Substitutions in a minibinder against a Knoellia DUF6318 protein

The target was a DUF6318 domain-containing protein from Knoellia, with the sequence: MRVPDAAKAHTEAGAIEFAKFVVNQADLAYVNVDDSVIKTLSGPSCEGCDVTIKGVADQKAAGERQVAPSLTILATNVLPSQNPDAYDVQVQVRSEKVDIVDTKGKTVNSTQAGKGVYRVATRWDGKQWTVADMGVE

The starting design was an 82-residue minibinder: QRFFRLFDEDDFTPEDYLKMFKRMYRIFMKKVRELLDPAKSKEPKQREEIIKKIVDLVEAFAKSARKFLEQFLKSLEKEKKQ

The two are predicted to dock like this:
């Protein structure tokens, strides 16, 4: 796992790039059946991170995986903030219908096609951005 | 199940953008109310800092609102052409 250089900047633009990275990594966690990146990026009380972690654990226990990324980021918007260490970023996404397969490679479910908005609460901990919370609006 | 609400259409509609704006406004007002907590404004200098934070927050809200308005207006143009 490697956070993009653009997402490391202690700026509003850096927070936006970090939020986009987080959304993509949450999608990839289901593809890879691996919660480690989300765990690493998570702040101490990130309920939305915990939802992803549980979802990946459930998928792993069922022997299932998402075969490819489902999300395309369409746009972002930053919610009002007077604190340079705290930006809540709305990430507008499109989801494709992507197969979820079992251990034998048979399709047993799929993601749903559609559009949505993630909110990623980014917080600077003194050294890097972390995910204070995330969720769907 | 997954993290997002799904819409039937490919593009965000004008109503979708209005819903996003309403949520942004609610979050903005929550932040304002938190800054105005009476327990935090005991000293004159603390009040001045709170006022400055609110002014900065209002400016940030205006910037974000402009971006939402631009998206909303673009979505209206697409809807008219459909």
């Amino acid at each position: 796992m490697r956070v993009p250089d653009a997402a490391k900047a202690h700026t509003e633009a850096g927070a936006i790039e970090f939020a986009k990275f987080v959304v993509n990594q949450a999608d990839l966690a289901y593809v890879n059946v691996d919660d480690s990146v989300i765990k690493t990026l998570s702040g101490p009380s990130c309920e939305g991170c915990d939802v992803t972690i549980k979802g990946v654990a459930d998928q792993k226990a069922a022997g299932e995986r998402q075969v490819a990324p489902s999300l395309t980021i369409l746009a972002t918007n930053v919610l009002p903030s007077q604190n340079p260490d705290a930006y809540d970023v709305q990430v507008q996404v499109r989801s494709e219908k992507v197969d979820i397969v079992d251990t034998k490679g048979k399709t047993v479910n799929s993601t749903q096609a559609g559009k949505g908005v993630y909110r990623v609460a980014t917080r600077w901990d003194g050294k890097q951005w972390t995910v204070a919370d995330m969720g769907v609006e | 199940q997954r993290f997002f609400r799904l819409f039937d259409e490919d593009d965000f509609t004008p109503e979708d953008y209005l819903k996003m704006f309403k949520r942004m406004y609610r979050i903005f007002m929550k932040k304002v109310r938190e800054l105005l907590d009476p327990a935090k404004s005991k000293e004159p200098k603390q009040r001045e800092e709170i006022i400055k934070k609110i002014v900065d927050l209002v400016e940030a809200f205006a910037k974000s609102a402009r971006k939402f308005l631009e998206q909303f207006l673009k979505s209206l143009e697409k809807e008219k052409k459909q």

All structures and outcomes described here were computed predictions, and none was measured in an experiment.

The first mutant carried F68D in the binder's second helix. The starting design, which served as the parent, could not be placed reliably on the target, so Phe68 had no assignable partners. Our model suggested that F68D hindered recognition of the target. The mutant also lacked a reliable placement, leaving no contacts to explain the decline, and it was discarded.

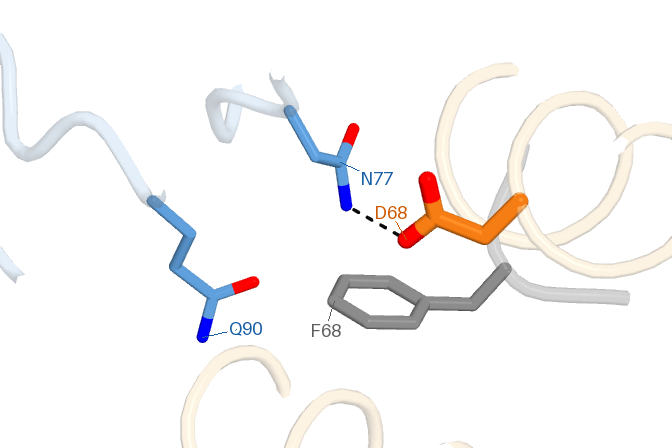
Close-up of F68D, with the old side chain in gray, the new one in orange, and target residues Asn77 and Gln90 in blue. Dashes in these pictures mark polar contacts in a single prediction; only those that persist from model to model count as bonds in the text.

D56N removed a negative charge from the same helix, where the partners of Asp56 were likewise unknown. With the binder so modified, its predicted affinity held steady. No definite binding mode emerged with the amide, and the parent was retained.

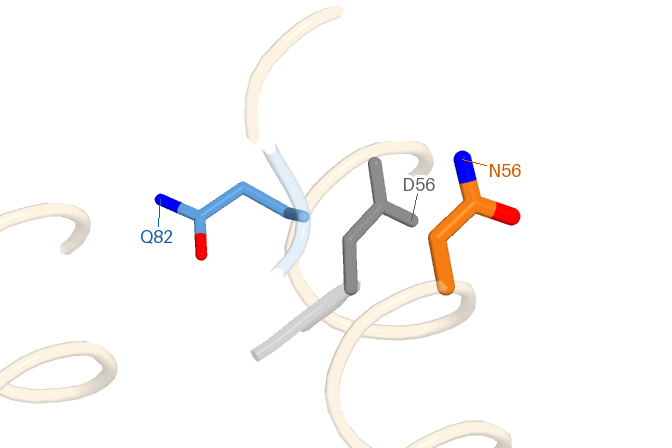
The D56N substitution beside target residue Gln82.

K63H replaced another second-helix residue of undetermined contacts, Lys63, with a shorter, largely neutral side chain. Bearing this substitution, the binder was predicted to bind with about the same strength. Its position on the target remained uncertain, and Lys63 stayed.

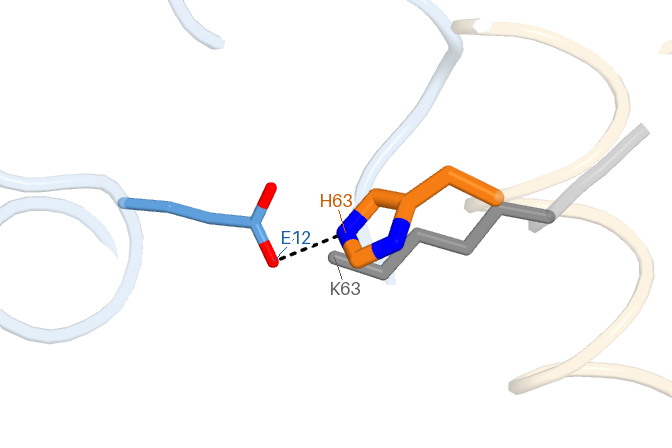
The K63H substitution beside target residue Glu12.

F3Y added a hydroxyl to Phe3, in the binder's N-terminal loop, which had no established contacts either. Predicted affinity for the target was maintained. Tyr3 could nevertheless be located, lying against target Gly48, Val51, Thr52 and Tyr118 and hydrogen bonding to Thr52 and the Gly48 backbone. These contacts brought no evident advantage, and the substitution was not kept.

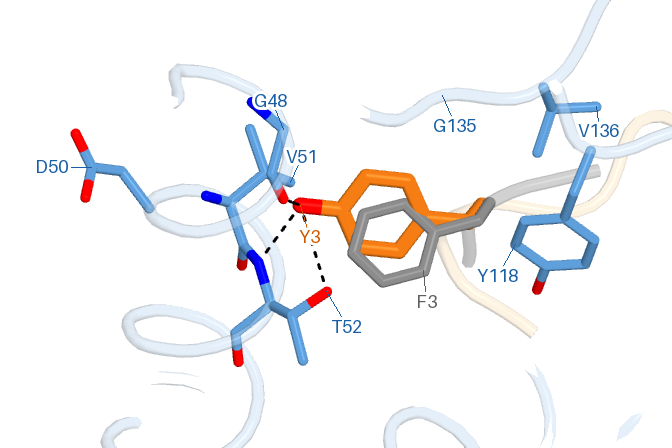
F3Y among target residues including Gly48, Val51, Thr52 and Tyr118.

R5K and E9G were made together in that loop, where neither Arg5 nor Glu9 had defined partners. Our model suggested that the pair enhanced recognition of the target, and this mutant became the parent. Lys5 only grazed target Lys115, Gly116, Val136 and Glu137, while Gly9 brushed target Gly114 and Lys115. Such light contacts explained little. Glycine may have let the loop bend into a more suitable shape, but neither substitution was tested alone.

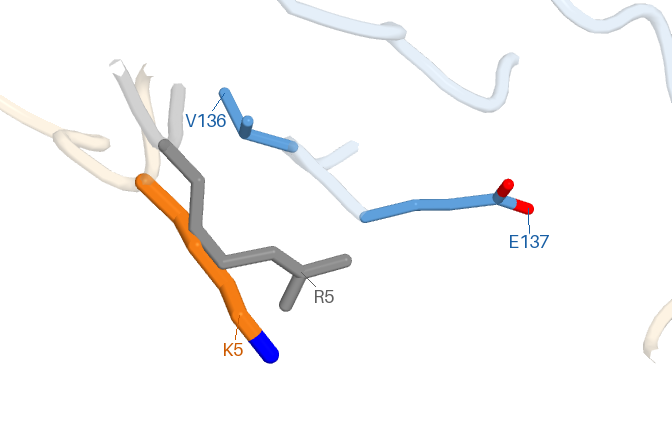
R5K with target residues Val136 and Glu137.

L6I moved the side-chain branch of Leu6, a loop residue that rested against target Gln112 and Lys115. Through this modification the computed affinity held steady. Ile6 met target Ser95, Gln112 and Gly114, while binder Gln71 lost a hydrogen bond to the backbone of target Thr76. The site apparently accepted either aliphatic isomer, and leucine was retained.

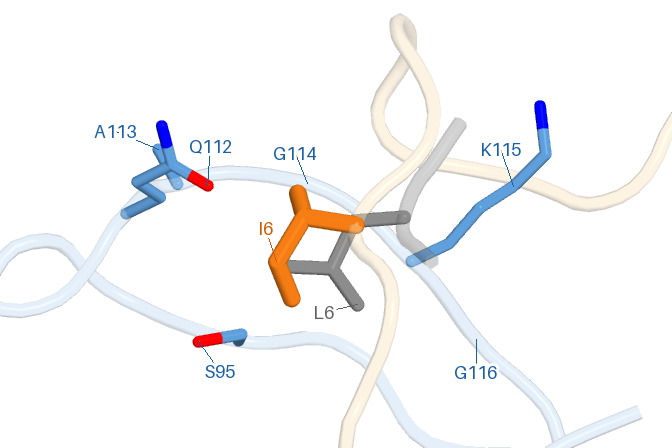
L6I with target Ser95 and the stretch from Gln112 to Gly116.

F4L replaced Phe4, a loop residue with no persistent contact with the target. Bearing this substitution, the binder was predicted to bind more strongly. Leu4 packed against target Tyr118, and binder Leu6 gained contact with target Ser95. The smaller, more flexible hydrophobic side chain probably fitted where the ring had not, helping the adjacent loop to settle. F4L was carried forward.

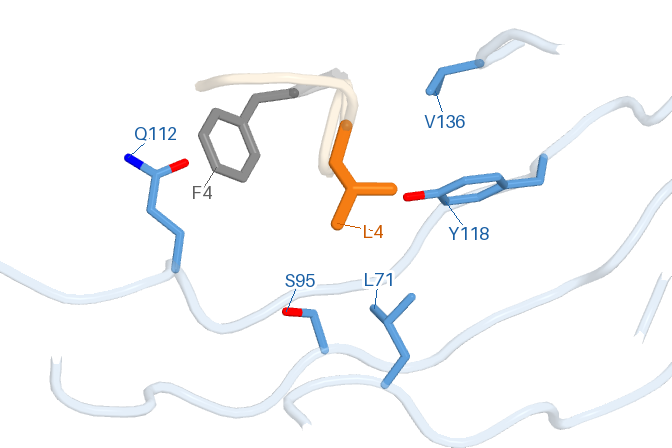
F4L with target residues Leu71, Ser95, Gln112, Tyr118 and Val136.

L57T altered the second helix at Leu57, which lay against Pro80 and Ser81 in a loop of the target. Predicted affinity worsened greatly, and the mutant could no longer be placed with confidence. Threonine is shorter, more polar and less favorable in a helix than leucine, so it may have weakened both the packing on the proline and the helix supporting it. The parent was unchanged.

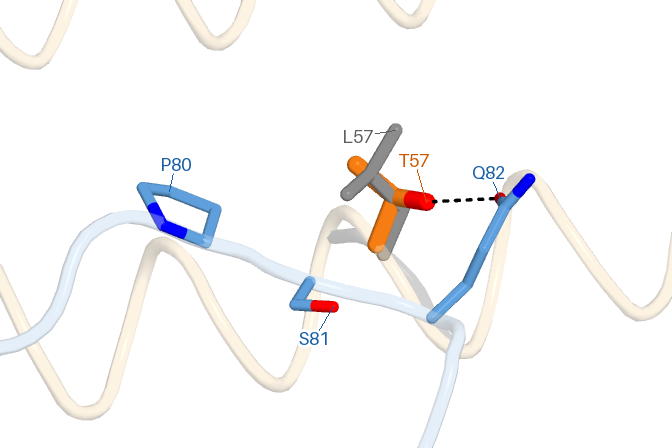
L57T with target residues Pro80, Ser81 and Gln82.

D10P introduced proline into the binder's loop at Asp10, which had packed against target Arg94. Our model suggested that this hindered recognition of the target. Pro10 made only glancing contact with target Arg94 and Lys115. Restricting the backbone, or removing a negative charge near these basic residues, could have accounted for the loss, and Asp10 was kept.

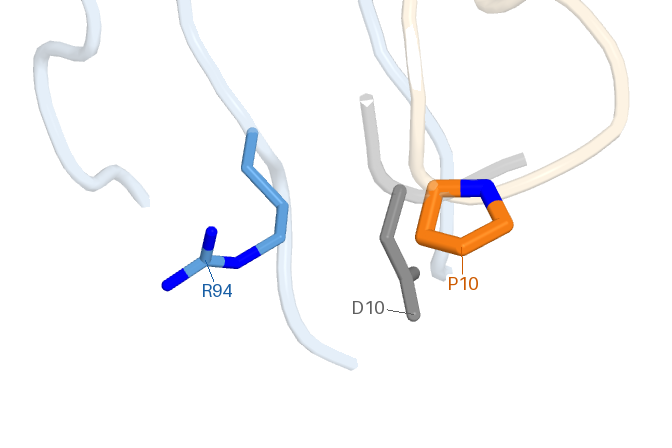
The D10P substitution beside target residue Arg94.

The next mutant combined M24T in the first helix with D56M and A60R in the second. Met24 had touched target Leu79 and Pro80, Ala60 had touched that same proline, and Asp56 had no lasting partner. With the binder modified in this way, its predicted affinity rose sharply, and all three substitutions passed into the parent.

Thr24 preserved the contacts of the methionine, and Met56 reached target Gln82 and Pro84. Arg60 lay along target Ser81 and Tyr87 and hydrogen bonded to the backbone of target Asn83 and Ala86. Binder Ile27 and Lys31 also closed onto target Pro80, with Lys31 reaching Ser81, although binder Asp10 lost its packing against target Arg94. A fuller enclosure of the target's Leu79 to Pro84 loop was the likely cause, but this mutant could not apportion the credit.

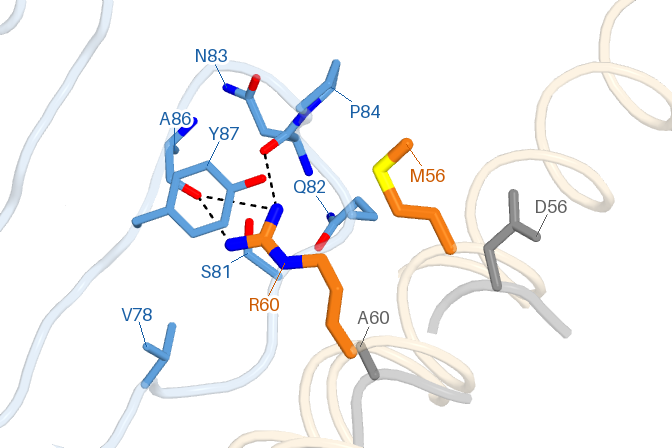
A60R and D56M with target residues including Ser81, Gln82, Asn83, Pro84, Ala86 and Tyr87.

Q1N, F3L and R60Q were then introduced together. In the parent, Gln1 skimmed target Tyr30, Phe3 sat against target Val51, Tyr118 and Met134 to Val136, and Arg60 held the contacts just described. Predicted affinity was much worsened, and the mutant was set aside.

Asn1 lightly touched target Tyr30, Val51 and Gly55. Leu3 kept the partners of phenylalanine and added target Gly48 and a backbone hydrogen bond to target Tyr118. Gln60 only brushed target Glu12, Pro80 and Ser81, while binder Ile27, Lys31 and Leu35 lost packing against target Pro80, Ser81 and Gln82, respectively. These losses pointed toward R60Q without isolating it.

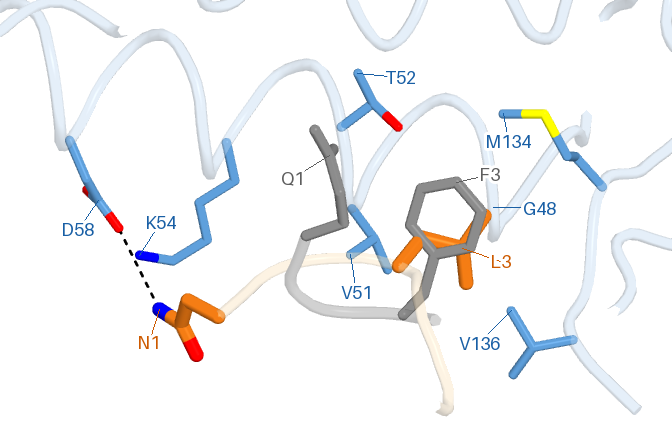
F3L and Q1N with target residues including Gly48, Val51, Thr52, Met134 and Val136.

D16N neutralized Asp16 of the first helix, which formed a salt bridge with target Lys115. The computed affinity worsened. Asn16 had no stable partner, binder Asp10 and Asp11 lost polar interactions with target Arg94, and binder Leu6 left target Ser95. New hydrogen bonds from binder Arg60 and Ser64 to target Tyr87 and Asn77 did not compensate. Since asparagine nearly matches aspartate in size, the charge was probably what mattered, and Asp16 was retained.

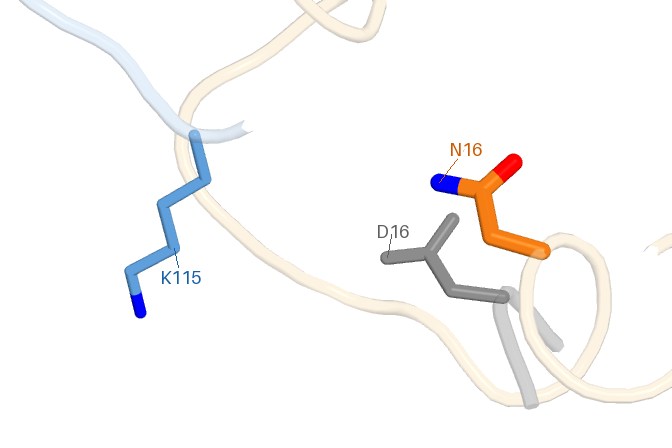
The D16N substitution beside target residue Lys115.

E34K reversed the charge of Glu34, a first-helix residue that made no sustained contact with the target. Our model suggested that it did not appreciably affect recognition. Lys34 also stayed clear of the target, which presumably explained the tolerance, and the parent stood.

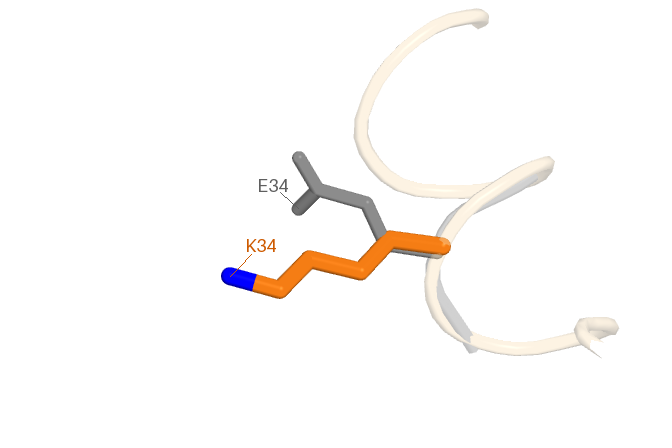
The E34K substitution, with no target residue near enough to be drawn.

F3L was next made alone, at the loop position where Phe3 touched target Val51, Tyr118, Met134, Gly135 and Val136. Through this modification the binder's predicted affinity rose. Leu3 again added target Gly48 and a backbone hydrogen bond to target Tyr118. Binder Gly9 gained a main-chain hydrogen bond with target Lys115, and binder Asp10 regained packing against target Arg94, although binder Asp11 lost its salt bridge to that arginine. Leucine may have suited this largely nonpolar site better than an aromatic ring, consistent with the earlier lack of gain from tyrosine. F3L joined the parent, its benefit having apparently been masked in the triple mutant.

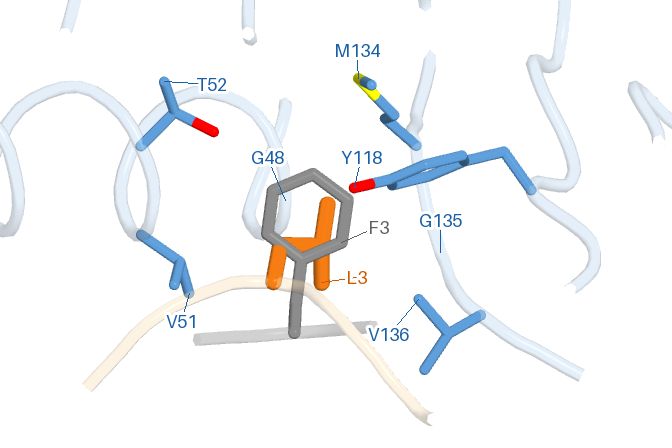
F3L with target residues Gly48, Val51, Thr52, Tyr118 and Met134 to Val136.

F7T placed a small polar residue at Phe7 of the loop, which packed against target Lys115 and shared a main-chain hydrogen bond with it. Bearing F7T, the binder was expected to bind with essentially unchanged strength. Thr7 kept the main-chain bond and traded the packing for a hydrogen bond. Binder Asp8 took over from Gly9 and Asp11 in bonding to the same lysine, and Asp11 recovered its salt bridge with target Arg94. The exchanges seemed to balance, and Phe7 stayed.

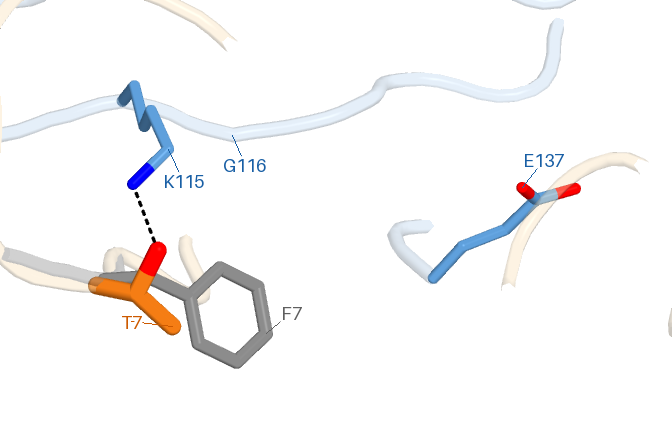
F7T with target residues Lys115, Gly116 and Glu137.

R60Q was also made alone, replacing the second-helix arginine that lay against target Ser81 and Tyr87 and bonded to the target backbone at Asn83 and Ala86. Modelled affinity worsened severely. Gln60 merely skirted target Glu12, Pro80, Ser81 and Tyr87, and binder Ile27, Lys31 and Leu35 lost the same packing as in the triple mutant. The return of the salt bridge between binder Asp11 and target Arg94 did not offset this. Glutamine probably lacked the reach and the array of hydrogen-bond donors that let arginine hold the target's backbone carbonyls. Arg60 was kept.

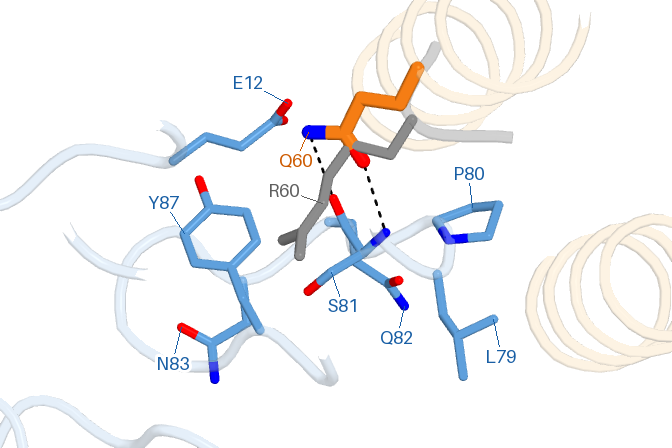
R60Q with target Glu12, Tyr87 and the stretch from Leu79 to Asn83.

L6Y in the loop was paired with K67E in the second helix. Leu6 had touched target Ser95, Gln112, Gly114 and Lys115, while Lys67 had packed against target Thr76 and Asn77 and hydrogen bonded to the threonine's side chain and backbone. Our model suggested that the pair hindered recognition, and neither was adopted.

Tyr6 retained the partners of leucine except target Gly114, whereas Glu67 lost those of lysine and sat near the like charge of target Glu12. Binder Leu3 also lost packing against target Tyr118 and Val136, although binder Gln1 and Asp11 gained polar contacts with target Tyr30 and Arg94. Charge repulsion and displacement of the loop by the larger ring were both plausible causes, and could not be separated.

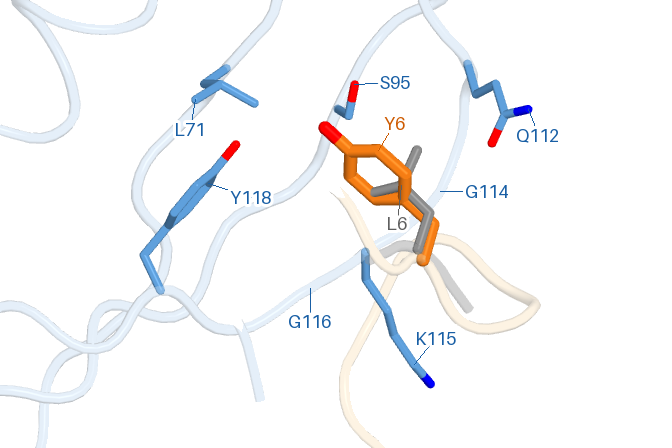
L6Y with target residues including Ser95, Gln112, Gly114, Lys115 and Tyr118.

L57H put an imidazole in place of Leu57, which still lay against target Pro80 and Ser81. With the binder so modified, its predicted affinity fell steeply. His57 touched the same residues, but binder Ile27 and Lys31 came away from target Pro80. Lys31 also shifted from target Ser81 to Gln82, and binder Ser64 gained a backbone hydrogen bond to target Asn77. Together with L57T, this implied that a nonpolar side chain of leucine's shape helped to seat both helices on the target loop. Leu57 was retained.

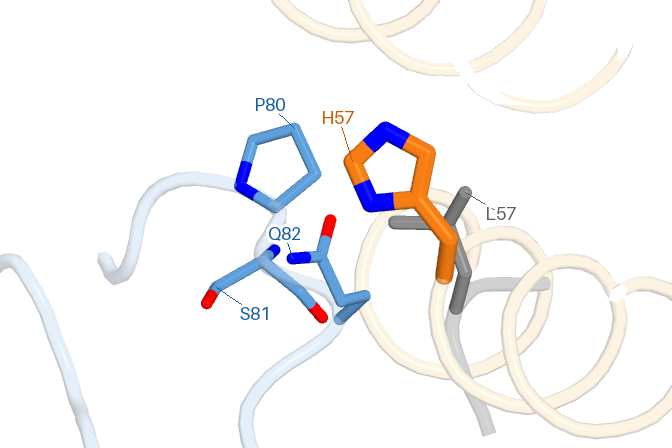
L57H with target residues Pro80, Ser81 and Gln82.

F7Y added a hydroxyl to Phe7, the loop residue that packed and paired its backbone with target Lys115. Bearing this substitution, the binder was predicted to bind about as strongly as the parent. Tyr7 kept both interactions, touched target Glu137 and hydrogen bonded to its backbone. The new bond may only have replaced one to water, and the similar outcomes for phenylalanine, threonine and tyrosine suggested that the main chain mattered most here. F7Y was not carried forward.

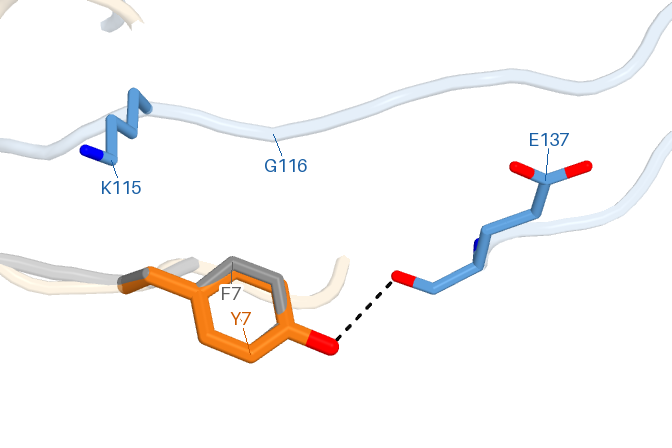
F7Y with target residues Lys115, Gly116 and Glu137.

The best design overall therefore carried F3L, F4L, R5K, E9G, M24T, D56M and A60R. It was predicted to bind far better than the starting design, and its interface was modelled with confidence. Its sequence was: QRLLKLFDGDDFTPEDYLKMFKRTYRIFMKKVRELLDPAKSKEPKQREEIIKKIVMLVERFAKSARKFLEQFLKSLEKEKKQ

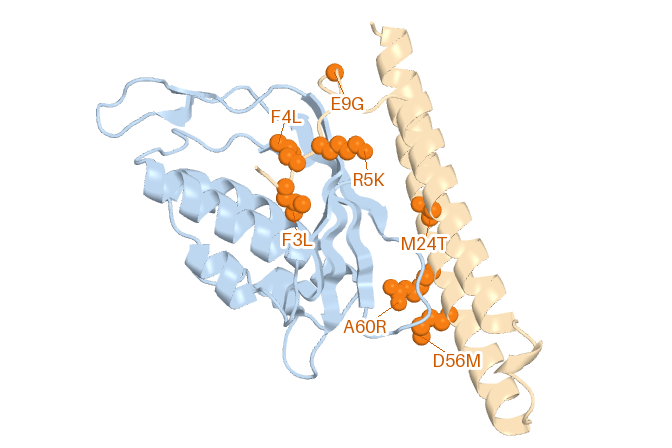
The whole final complex, with the target in pale blue, the binder in pale orange, and side chains that differ from the start as orange spheres.

Taken together, the predictions favored a binder whose two helices enclosed the target loop from Leu79 to Pro84. The clearest preferences were for leucine at binder position 57, against target Pro80 and Ser81, and arginine at position 60, reaching the target backbone at Asn83 and Ala86. Binder Thr24, Ile27, Phe28, Lys31, Met56 and Phe61 added to this surface, though their separate contributions were not established. Nearby, binder Lys63 and Lys67 suited the acidic Glu12 and polar Thr76 of the target.

In the binder's N-terminal loop, the predictions favored leucine over phenylalanine at positions 3 and 4, around target Tyr118. They also favored backbone pairing with target Lys115 through positions 7 and 9, and aspartates at positions 10 and 16, facing target Arg94 and Lys115. Lys5 and Gly9 were supported only as a pair, while position 6 accepted leucine or isoleucine, and positions 7 and 34 tolerated the replacements tried. The predictions argued most strongly against polar residues at position 57 and a shorter, neutral side chain at 60. They also disfavored proline at 10, loss of the charge at 16, aspartate at 68, and the combination of tyrosine at 6 with glutamate at 67.